Side-chain replacements in a minibinder against a streptococcal DUF1273 protein

The target is a DUF1273 family protein from Streptococcus, possibly a single domain of it: MPTLLAAGYTSFDLGIFAPKDPRLPILKSLLKRTYRRYLEEGIDYIVFRGQLGFDVWSLDVLEELRAEGFEFQMACVFCFQDQGKNWNEANQEVLARFKRLDYVAAAYESYENPGQLKAYQDLLLRHAQEVLFLYDEENPTNLKYLKEAVQEKGIPLQMLDFYELNQEAENFSKDNG

The starting binder has the sequence: DDDDEDFDEEEYIKEMIKLLKKNGIEVEYDEDDEFMYTLQFLLVLQVSEDEQAEFVKKNNKRLWKLV

Co-folded model of the target and the binder:
């Protein structure tokens, strides 16, 4: 099945924690348009890491697309089974959204050493046909290592960077006032 | 024309190690180039959102600003 691995900046990376952050409608508009294109082109399986930020914003827009009639499945492959156990009640509800996806797995029970992070990247890429990143190369995070692994394997990669986000912000301003 | 010169990477790393320890994750200090990214990865997975937000407010710069 045509499978998209989708990953990106977290809430921590972008500093977006408030539901009313004005960046959120712009981000979601860009994501929704991008995912619609993938679905129209035949992607029918989308895999997430189960993190706050990008993954959650993606769930929000993909649920809207499902309500519009698109058919696809979603998976979450957590790095650690105990991932999110210290999160507050609101984030436990978010974690539950990932755990209700069509396929759910975890690479490890808990953190023991950095070698686990490399192995996790290989696991994520094993079945990916295409990769989508919300990521800007001039503003690196730990996602840089997953990006390098994608490139080494020759998997098609689309990056939505700050240029794309700024373009969406301009268009959003004109269209929605 | 941002004031990025105030960013102290060493203090940032020390604060991440401290926060992770508070949340039950022990990571030994390491001068490796990848160490900061490992800390960030663990922090976002294991630290509560309220503490993440407080950490960002105190120590982190916004990566993307509206124009």
């Amino acid at each position: 099945m045509p499978t998209l691995l989708a990953a990106g900046y977290t809430s921590f990376d972008l500093g977006i924690f408030a539901p009313k952050d004005p960046r959120l409608p712009i981000l979601k508009s860009l994501l929704k348009r991008t995912y619609r294109r993938y679905l129209e082109e035949g992607i029918d399986y989308i895999v997430f890491r189960g993190q706050l930020g990008f993954d959650v914003w993606s769930l929000d827009v993909l649920e809207e697309l499902r309500a519009e009639g698109f058919e696809f499945q979603m998976a979450c492959v957590f790095c650690f089974q105990d991932q999110g156990k210290n999160w507050n009640e609101a984030n436990q509800e978010v974690l539950a959204r990932f755990k209700r996806l069509d396929y759910v797995a975890a690479a490890y029970e808990s953190y023991e050493n950095p070698g686990q992070l490399k192995a996790y990247q290989d696991l994520l890429l094993r079945h990916a046909q295409e990769v989508l990143f919300l990521y800007d190369e001039e503003n690196p995070t730990n996602l840089k290592y997953l990006k390098e692994a994608v490139q080494e394997k020759g998997i098609p990669l689309q990056m939505l960077d700050f240029y794309e986000l700024n373009q969406e912000a301009e268009n959003f301003s004109k269209d929605n006032g | 024309d941002d004031d990025d010169e105030d960013f102290d990477e060493e203090e940032y790393i020390k604060e991440m190690i401290k926060l992770l320890k508070k949340n039950g994750i022990e990571v030994e200090y390491d001068e490796d180039d990848e160490f900061m990214y490992t800390l960030q990865f663990l922090l976002v997975l294991q630290v509560s959102e309220d503490e993440q937000a407080e950490f960002v407010k105190k120590n982190n710069k916004r990566l993307w600003k509206l124009v």

All structures and effects described here are computed, the outcomes being judged at predicted interfaces and not measured.

Trial 1, L45N/L63P, is favored by the calculation and becomes the running best. In the binder's second helix, Leu45 lay against target Gln51, Phe80 and Gln83, while Asn45 hydrogen-bonds to Gln83. In the binder's terminal loop, Pro63 keeps target Asp13 and Phe162 and exchanges Tyr9 for Leu14. An amide may suit the partly polar site, and proline may stiffen the loop, but their contributions cannot be separated.

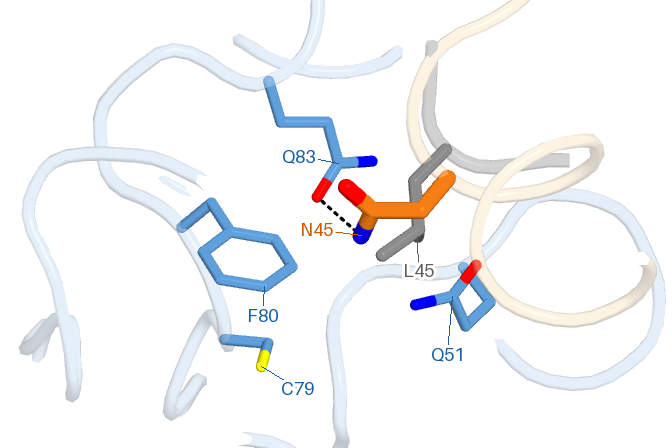
L45N beside target Gln51, Cys79, Phe80 and Gln83, with the old side chain gray, the new one orange and target residues blue. The close-ups each come from a single predicted structure, whose polar contacts are dashed; the text goes by what most predictions agree on, which may be fewer bonds.

In trial 2, Q52L/P63L is disfavored. Leu52, in the binder's third helix, meets target Phe12 and Phe17 just as glutamine did, and the restored Leu63 reaches more of the target than proline, adding Tyr9 and Asn139. These contacts do not explain the result.

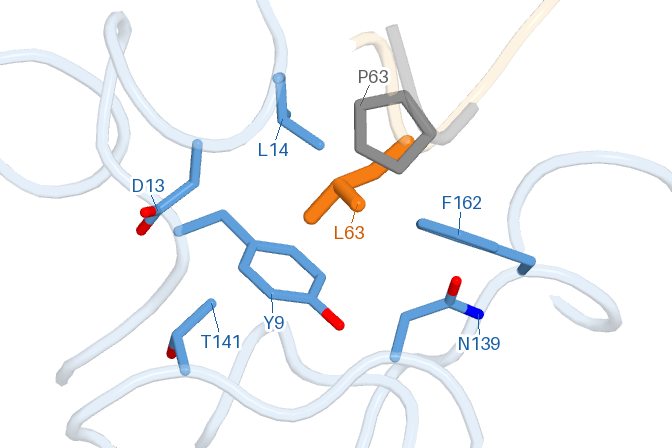
P63L with target Tyr9, Asp13, Leu14, Asn139 and Phe162.

The calculation disfavors trial 3, E34A/Y37L/Q46M/E49D. Binder Ala34 leaves target Tyr145, and Leu37 loses the stretch from Pro140 to Asn142 that tyrosine covered. Met46 settles against target Asp82 and Lys85, while the shorter Asp49 gives up Phe17 and Leu52 for hydrogen bonds to Asn88 and Asn91. The new contacts apparently fail to repay the lost packing.

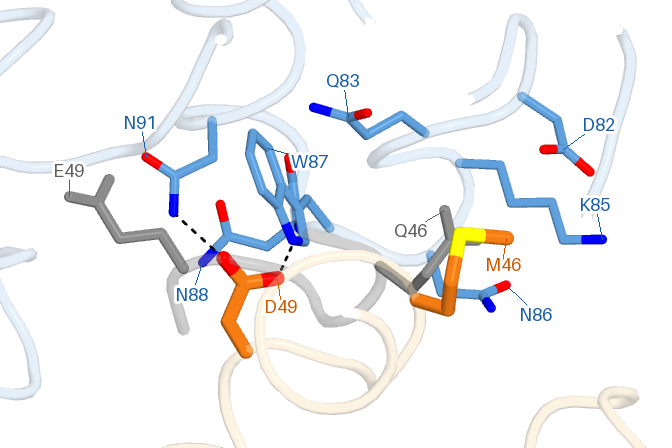
E49D and Q46M with target Asp82, Lys85, Asn86, Trp87, Asn88 and Asn91.

Trial 4 introduces Y37I/S48H/P63R/L66V and is strongly disfavored. Binder Ile37 also loses target Pro140 to Asn142, and His48 moves from Trp87 to Asn88. In the terminal loop, Arg63 retains only target Leu14, and the smaller Val66 no longer reaches Pro22. Thinner coverage at both ends of the interface is a plausible cause.

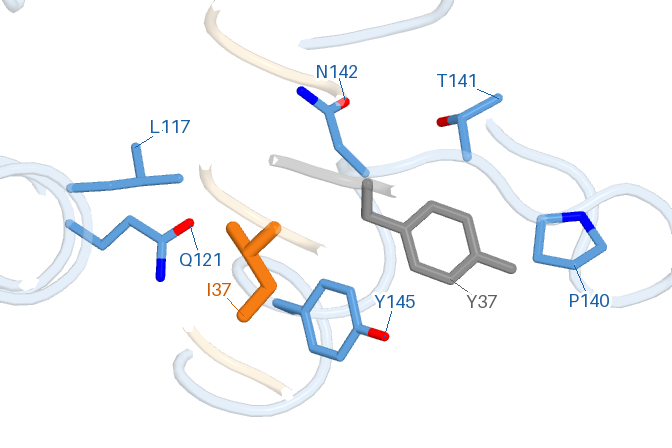
Y37I with target Leu117, Pro140, Thr141, Asn142 and Tyr145.

Y37W/Q52R, in trial 5, is also strongly disfavored. Binder Trp37 preserves the tyrosine's contacts and adds a hydrogen bond to target Tyr145, whereas Arg52 loses Phe17 and only grazes Phe12. A long, charged side chain may sit poorly between these rings, although the tryptophan could share the blame.

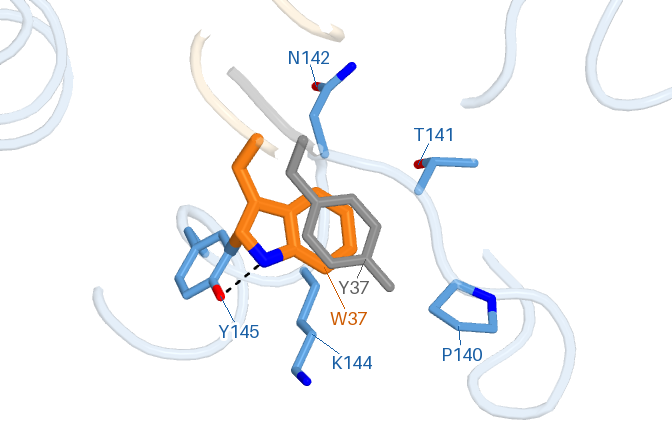
Y37W with target Pro140, Thr141, Asn142 and Tyr145.

Trial 6 makes F41Y/Q46D, which the calculation strongly disfavors. In the middle of the second helix, binder Tyr41 keeps target Cys79, Leu117 and Asn142 but loses Tyr120. Asp46 forms a salt bridge with target Lys85, yet also lies near the like-charged Asp82. Repulsion there, or a hydroxyl added in a largely nonpolar pocket, may outweigh the bridge.

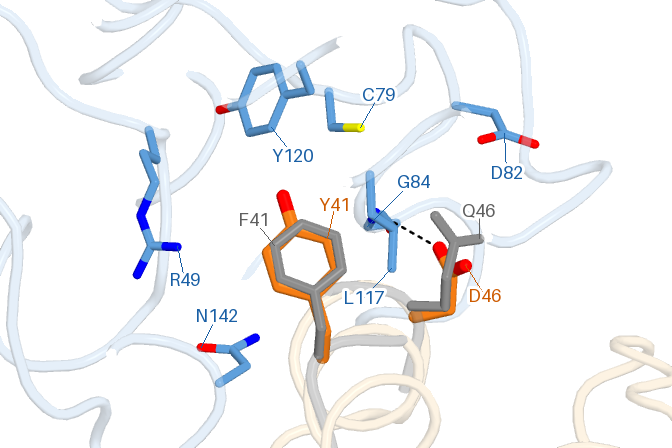
F41Y and Q46D with target Cys79, Asp82, Leu117, Tyr120 and Asn142.

In trial 7, Q52M/F55T is strongly disfavored. Binder Met52 holds target Phe12 but not Phe17, and Thr55 makes no lasting contact where phenylalanine rested against Phe12. The binder's Leu43 leaves that ring too, suggesting that uncovering this aromatic patch is costly.

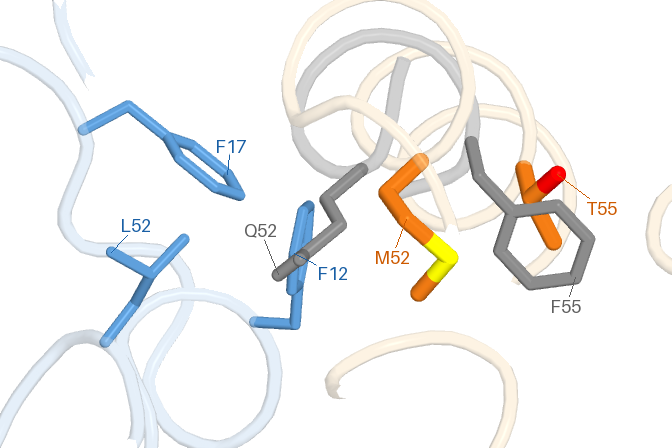
Q52M and F55T with target Phe12, Phe17 and Leu52.

The Y37I/T38I pair of trial 8 is disfavored. Binder Ile38 adds target Pro114 to the threonine's contact with Leu117, but Ile37 falls short of Pro140. Isoleucine probably covers this surface less well than a flat ring, and its branching is less comfortable in a helix.

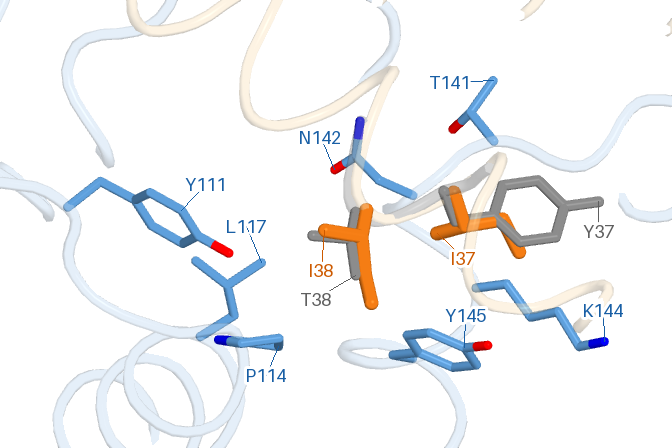
Y37I and T38I with target Pro114, Leu117, Thr141, Asn142 and Tyr145.

Trial 9, D33S/E34Y, is disfavored as well. Just before the second helix, binder Ser33 loses the aspartate's marginal contact with target Tyr145. Tyr34 stays against that residue, as glutamate did, and adds a hydrogen bond involving the backbone. Farther away, binder Pro63 leaves target Phe162, but the contacts offer no clear explanation.

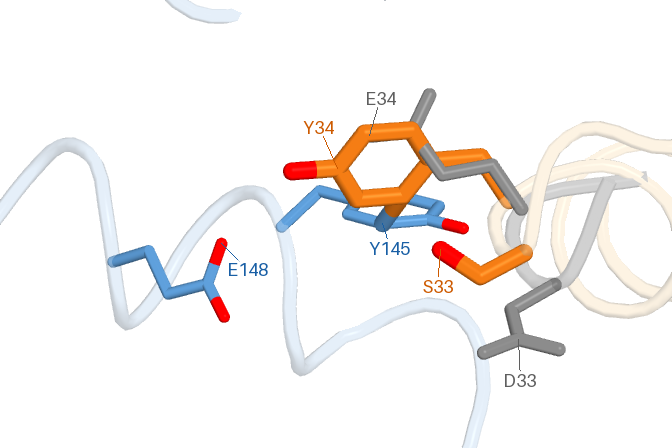
E34Y and D33S with target Tyr145 and Glu148.

The calculation strongly disfavors I25E/Y37W/S48T/E49I in trial 10. Binder Glu25, in a loop, trades contact with target Tyr111 for a salt bridge to Lys85, again close to Asp82. Trp37 misses target Pro140, Thr48 loses Trp87, and Ile49 gains nonpolar contact but drops the hydrogen bond to Asn91. As in trial 6, the target's neighboring charges may make an acid a poor bargain.

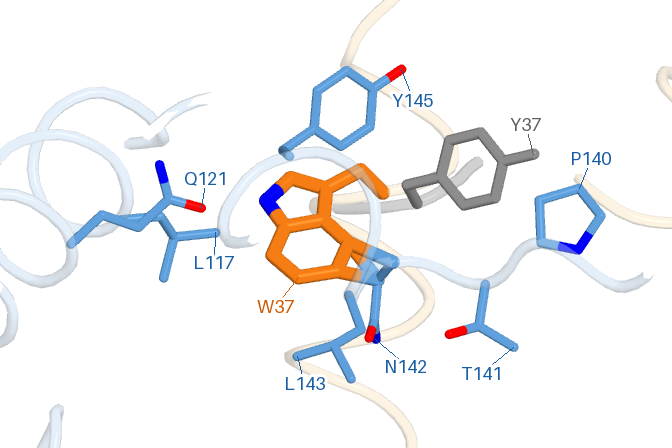
Y37W with target Pro140, Thr141, Asn142 and Tyr145.

Trial 11 makes Q40M/L43V/V44S/Q46Y, all in the second helix; it is favored by the calculation and joins L45N/L63P in the running best. Binder Gln46 offered only a backbone-mediated hydrogen bond to target Trp87. Tyr46 lies against Phe80, Asp82, Lys85 and Tyr111, and hydrogen-bonds to Asp82, to the backbone of Tyr111 and, through backbone, to Asn86. An uncharged ring with a polar tip seems well matched to this mixed pocket.

Binder Ser44 keeps target Thr10 and exchanges contact with Phe12 for a hydrogen bond to Gln51, which the binder's Asn45 now also bonds. Met40, replacing a glutamine that scarcely met the target, joins Val43 on Phe12. The gain belongs to the group, since no replacement is tested alone.

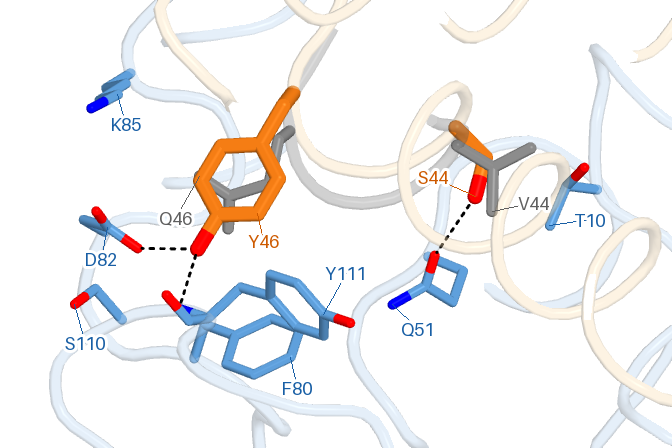
Q46Y and V44S with target Thr10, Gln51, Phe80, Asp82, Lys85 and Tyr111.

Trial 12, E34R/F41V/L42F/V47P, is strongly disfavored, and the variant cannot be placed reliably on the target. Binder Glu34 had contacted target Tyr145, Phe41 had occupied the pocket by Cys79 and Leu117, Leu42 had met Phe80 and Tyr111, and Val47 had brushed Trp87. Shrinking one central side chain while enlarging its neighbor could spoil the fit, though this is conjecture.

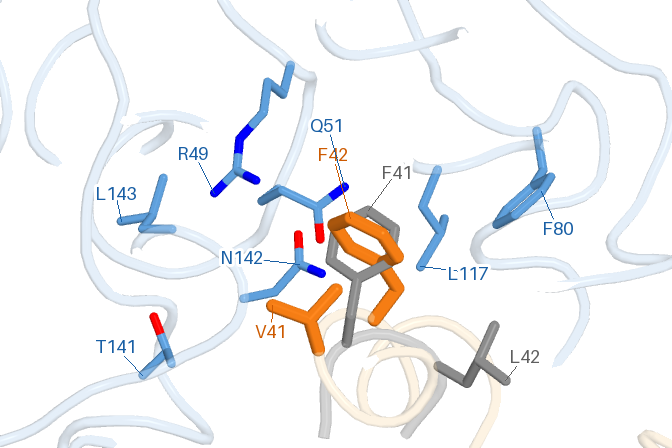
F41V and L42F, laid onto the earlier design's pose, with target Gln51, Phe80, Leu117 and Asn142.

In trial 13, Y12N/Y46P/E49S/D50N is strongly disfavored, again without a dependable binding arrangement. Binder Tyr12 and Asp50 were peripheral, but Tyr46 filled its pocket and Glu49 hydrogen-bonded to target Asn88 and Asn91. Removing these last two side chains is the likelier cause, and proline may also distort the helix end.

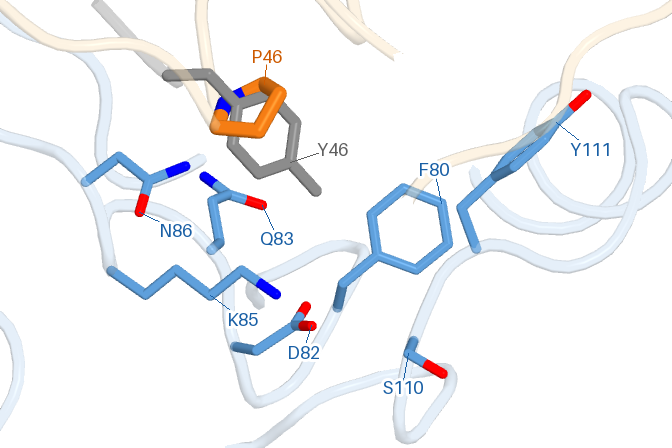
Y46P with target Phe80, Asp82, Lys85, Asn86 and Tyr111.

The calculation strongly disfavors trial 14, Y37F/L42T/Y46N/F55V, and leaves its position on the target uncertain. Binder Tyr37 loses its hydroxyl, smaller residues replace Leu42 and Tyr46 beside target Phe80 and Tyr111, and valine replaces the ring that met Phe12. Several sites are probably weakened at once.

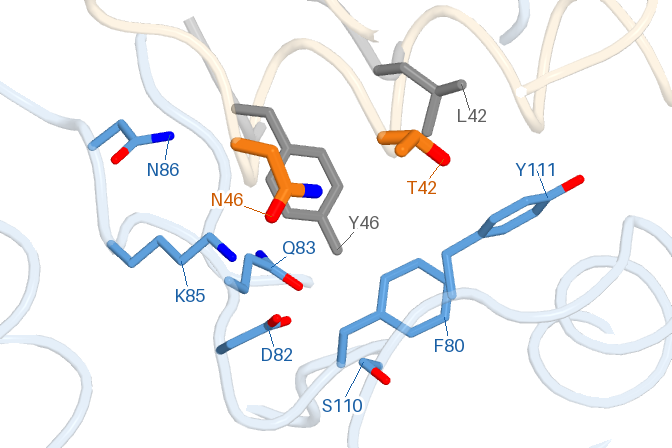
Y46N and L42T with target Phe80, Asp82, Lys85 and Tyr111.

M40N/Y46V, in trial 15, is disfavored. Binder Asn40 swaps methionine's contact with target Phe12 for a hydrogen bond to Asp13. Val46 vacates the tyrosine's pocket, leaving only a backbone-mediated bond to target Trp87, and binder Ser44 and Asn45 both release Gln51. This suggests that Met40, Tyr46 or both help hold the helix in place.

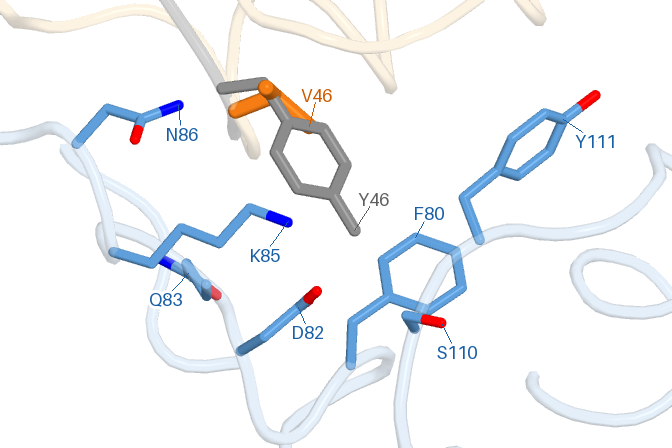
Y46V with target Phe80, Asp82, Lys85, Asn86 and Tyr111.

Trial 16 introduces V27I/N45F/E49K/A53I and is strongly disfavored. Binder Ile27 meets target Tyr111 more fully, and Ile53 keeps the alanine's contact with Phe17. Phe45 adds target Cys79 and Phe80 but loses the hydrogen bonds to Gln51 and Gly84, while Lys49 loses those to Asn88 and Asn91. Added bulk appears a poor substitute for these polar links.

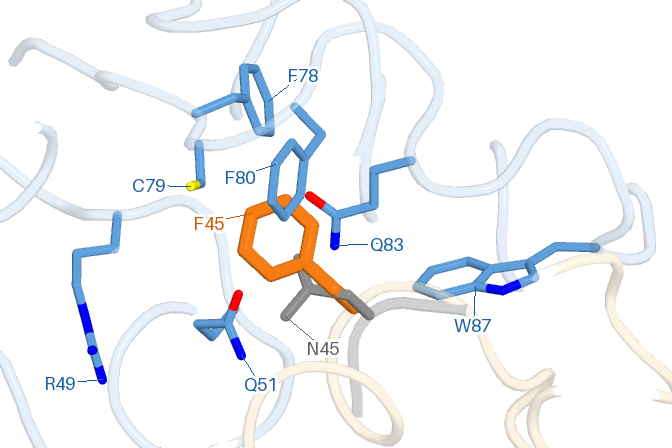
N45F with target Gln51, Cys79, Phe80 and Gln83.

In trial 17, Y37Q/L66W is disfavored. Binder Trp66 keeps target Pro22, Arg23 and Ile26 and extends to Ala169, but Gln37 loses Pro140 and Tyr145. The missing ring at position 37 may cost more than the larger loop residue returns.

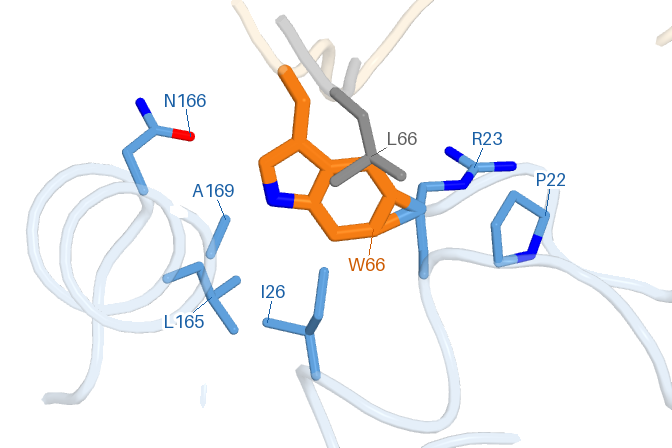
L66W with target Pro22, Arg23, Ile26 and Ala169.

Trial 18, F41W/Y46G, is strongly disfavored by the calculation. Binder Trp41 gains target Arg49 and Tyr120 but loses Asn142, and Gly46 retains only the backbone-mediated bond to Asn86. Binder Thr38 and Leu42 also lose their respective contacts with target Leu117 and Phe80, so the bulkier ring or the emptied pocket may unseat the helix.

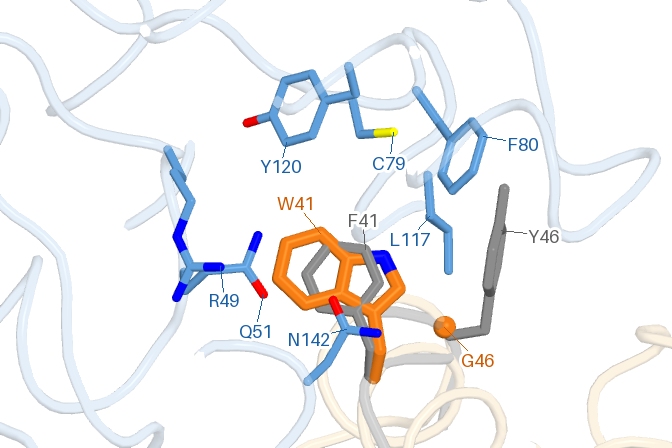
F41W and Y46G with target Arg49, Gln51, Cys79, Phe80, Leu117, Tyr120 and Asn142.

The best design overall comes from trial 11 and carries Q40M/L43V/V44S/L45N/Q46Y/L63P. The calculation favors it over the starting binder and predicts its interface with confidence. Its sequence is: DDDDEDFDEEEYIKEMIKLLKKNGIEVEYDEDDEFMYTLMFLVSNYVSEDEQAEFVKKNNKRPWKLV

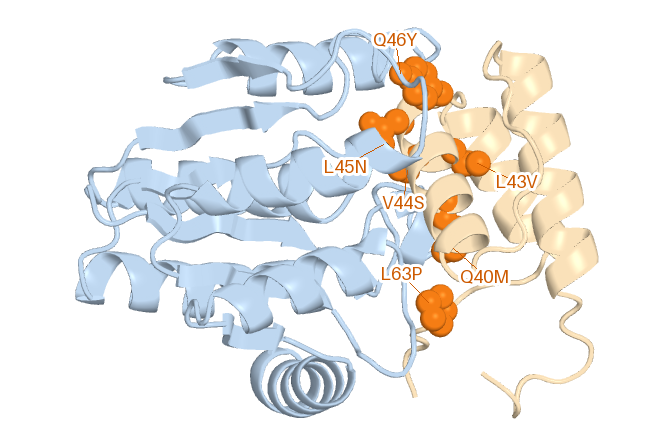
The final complex, with the target pale blue, the binder pale orange and the side chains that differ from the start as orange spheres.

Although every trial combines replacements, the predictions consistently favor a second helix that presents Tyr37 to the target's surface from Pro140 to Tyr145, Phe41 to the pocket by Cys79 and Leu117, and Tyr46 to the pocket between Phe80, Asp82 and Tyr111. They favor small polar side chains at binder positions 44 and 45, beside target Gln51, and glutamate at 49, by Asn88 and Asn91. Target Phe12 and Phe17 appear to need cover, supplied by binder Met40, Val43, Gln52, Phe55 and Val56. In the terminal loop, Pro63 and Leu66 flank Trp64, which is never varied but lies against target Arg23, Leu27 and Phe162 and hydrogen-bonds to Asn166. The predictions argue against acids near target Asp82, against shrinking or enlarging the binder's central aromatic residues, and against trading well-placed hydrogen bonds for bulk.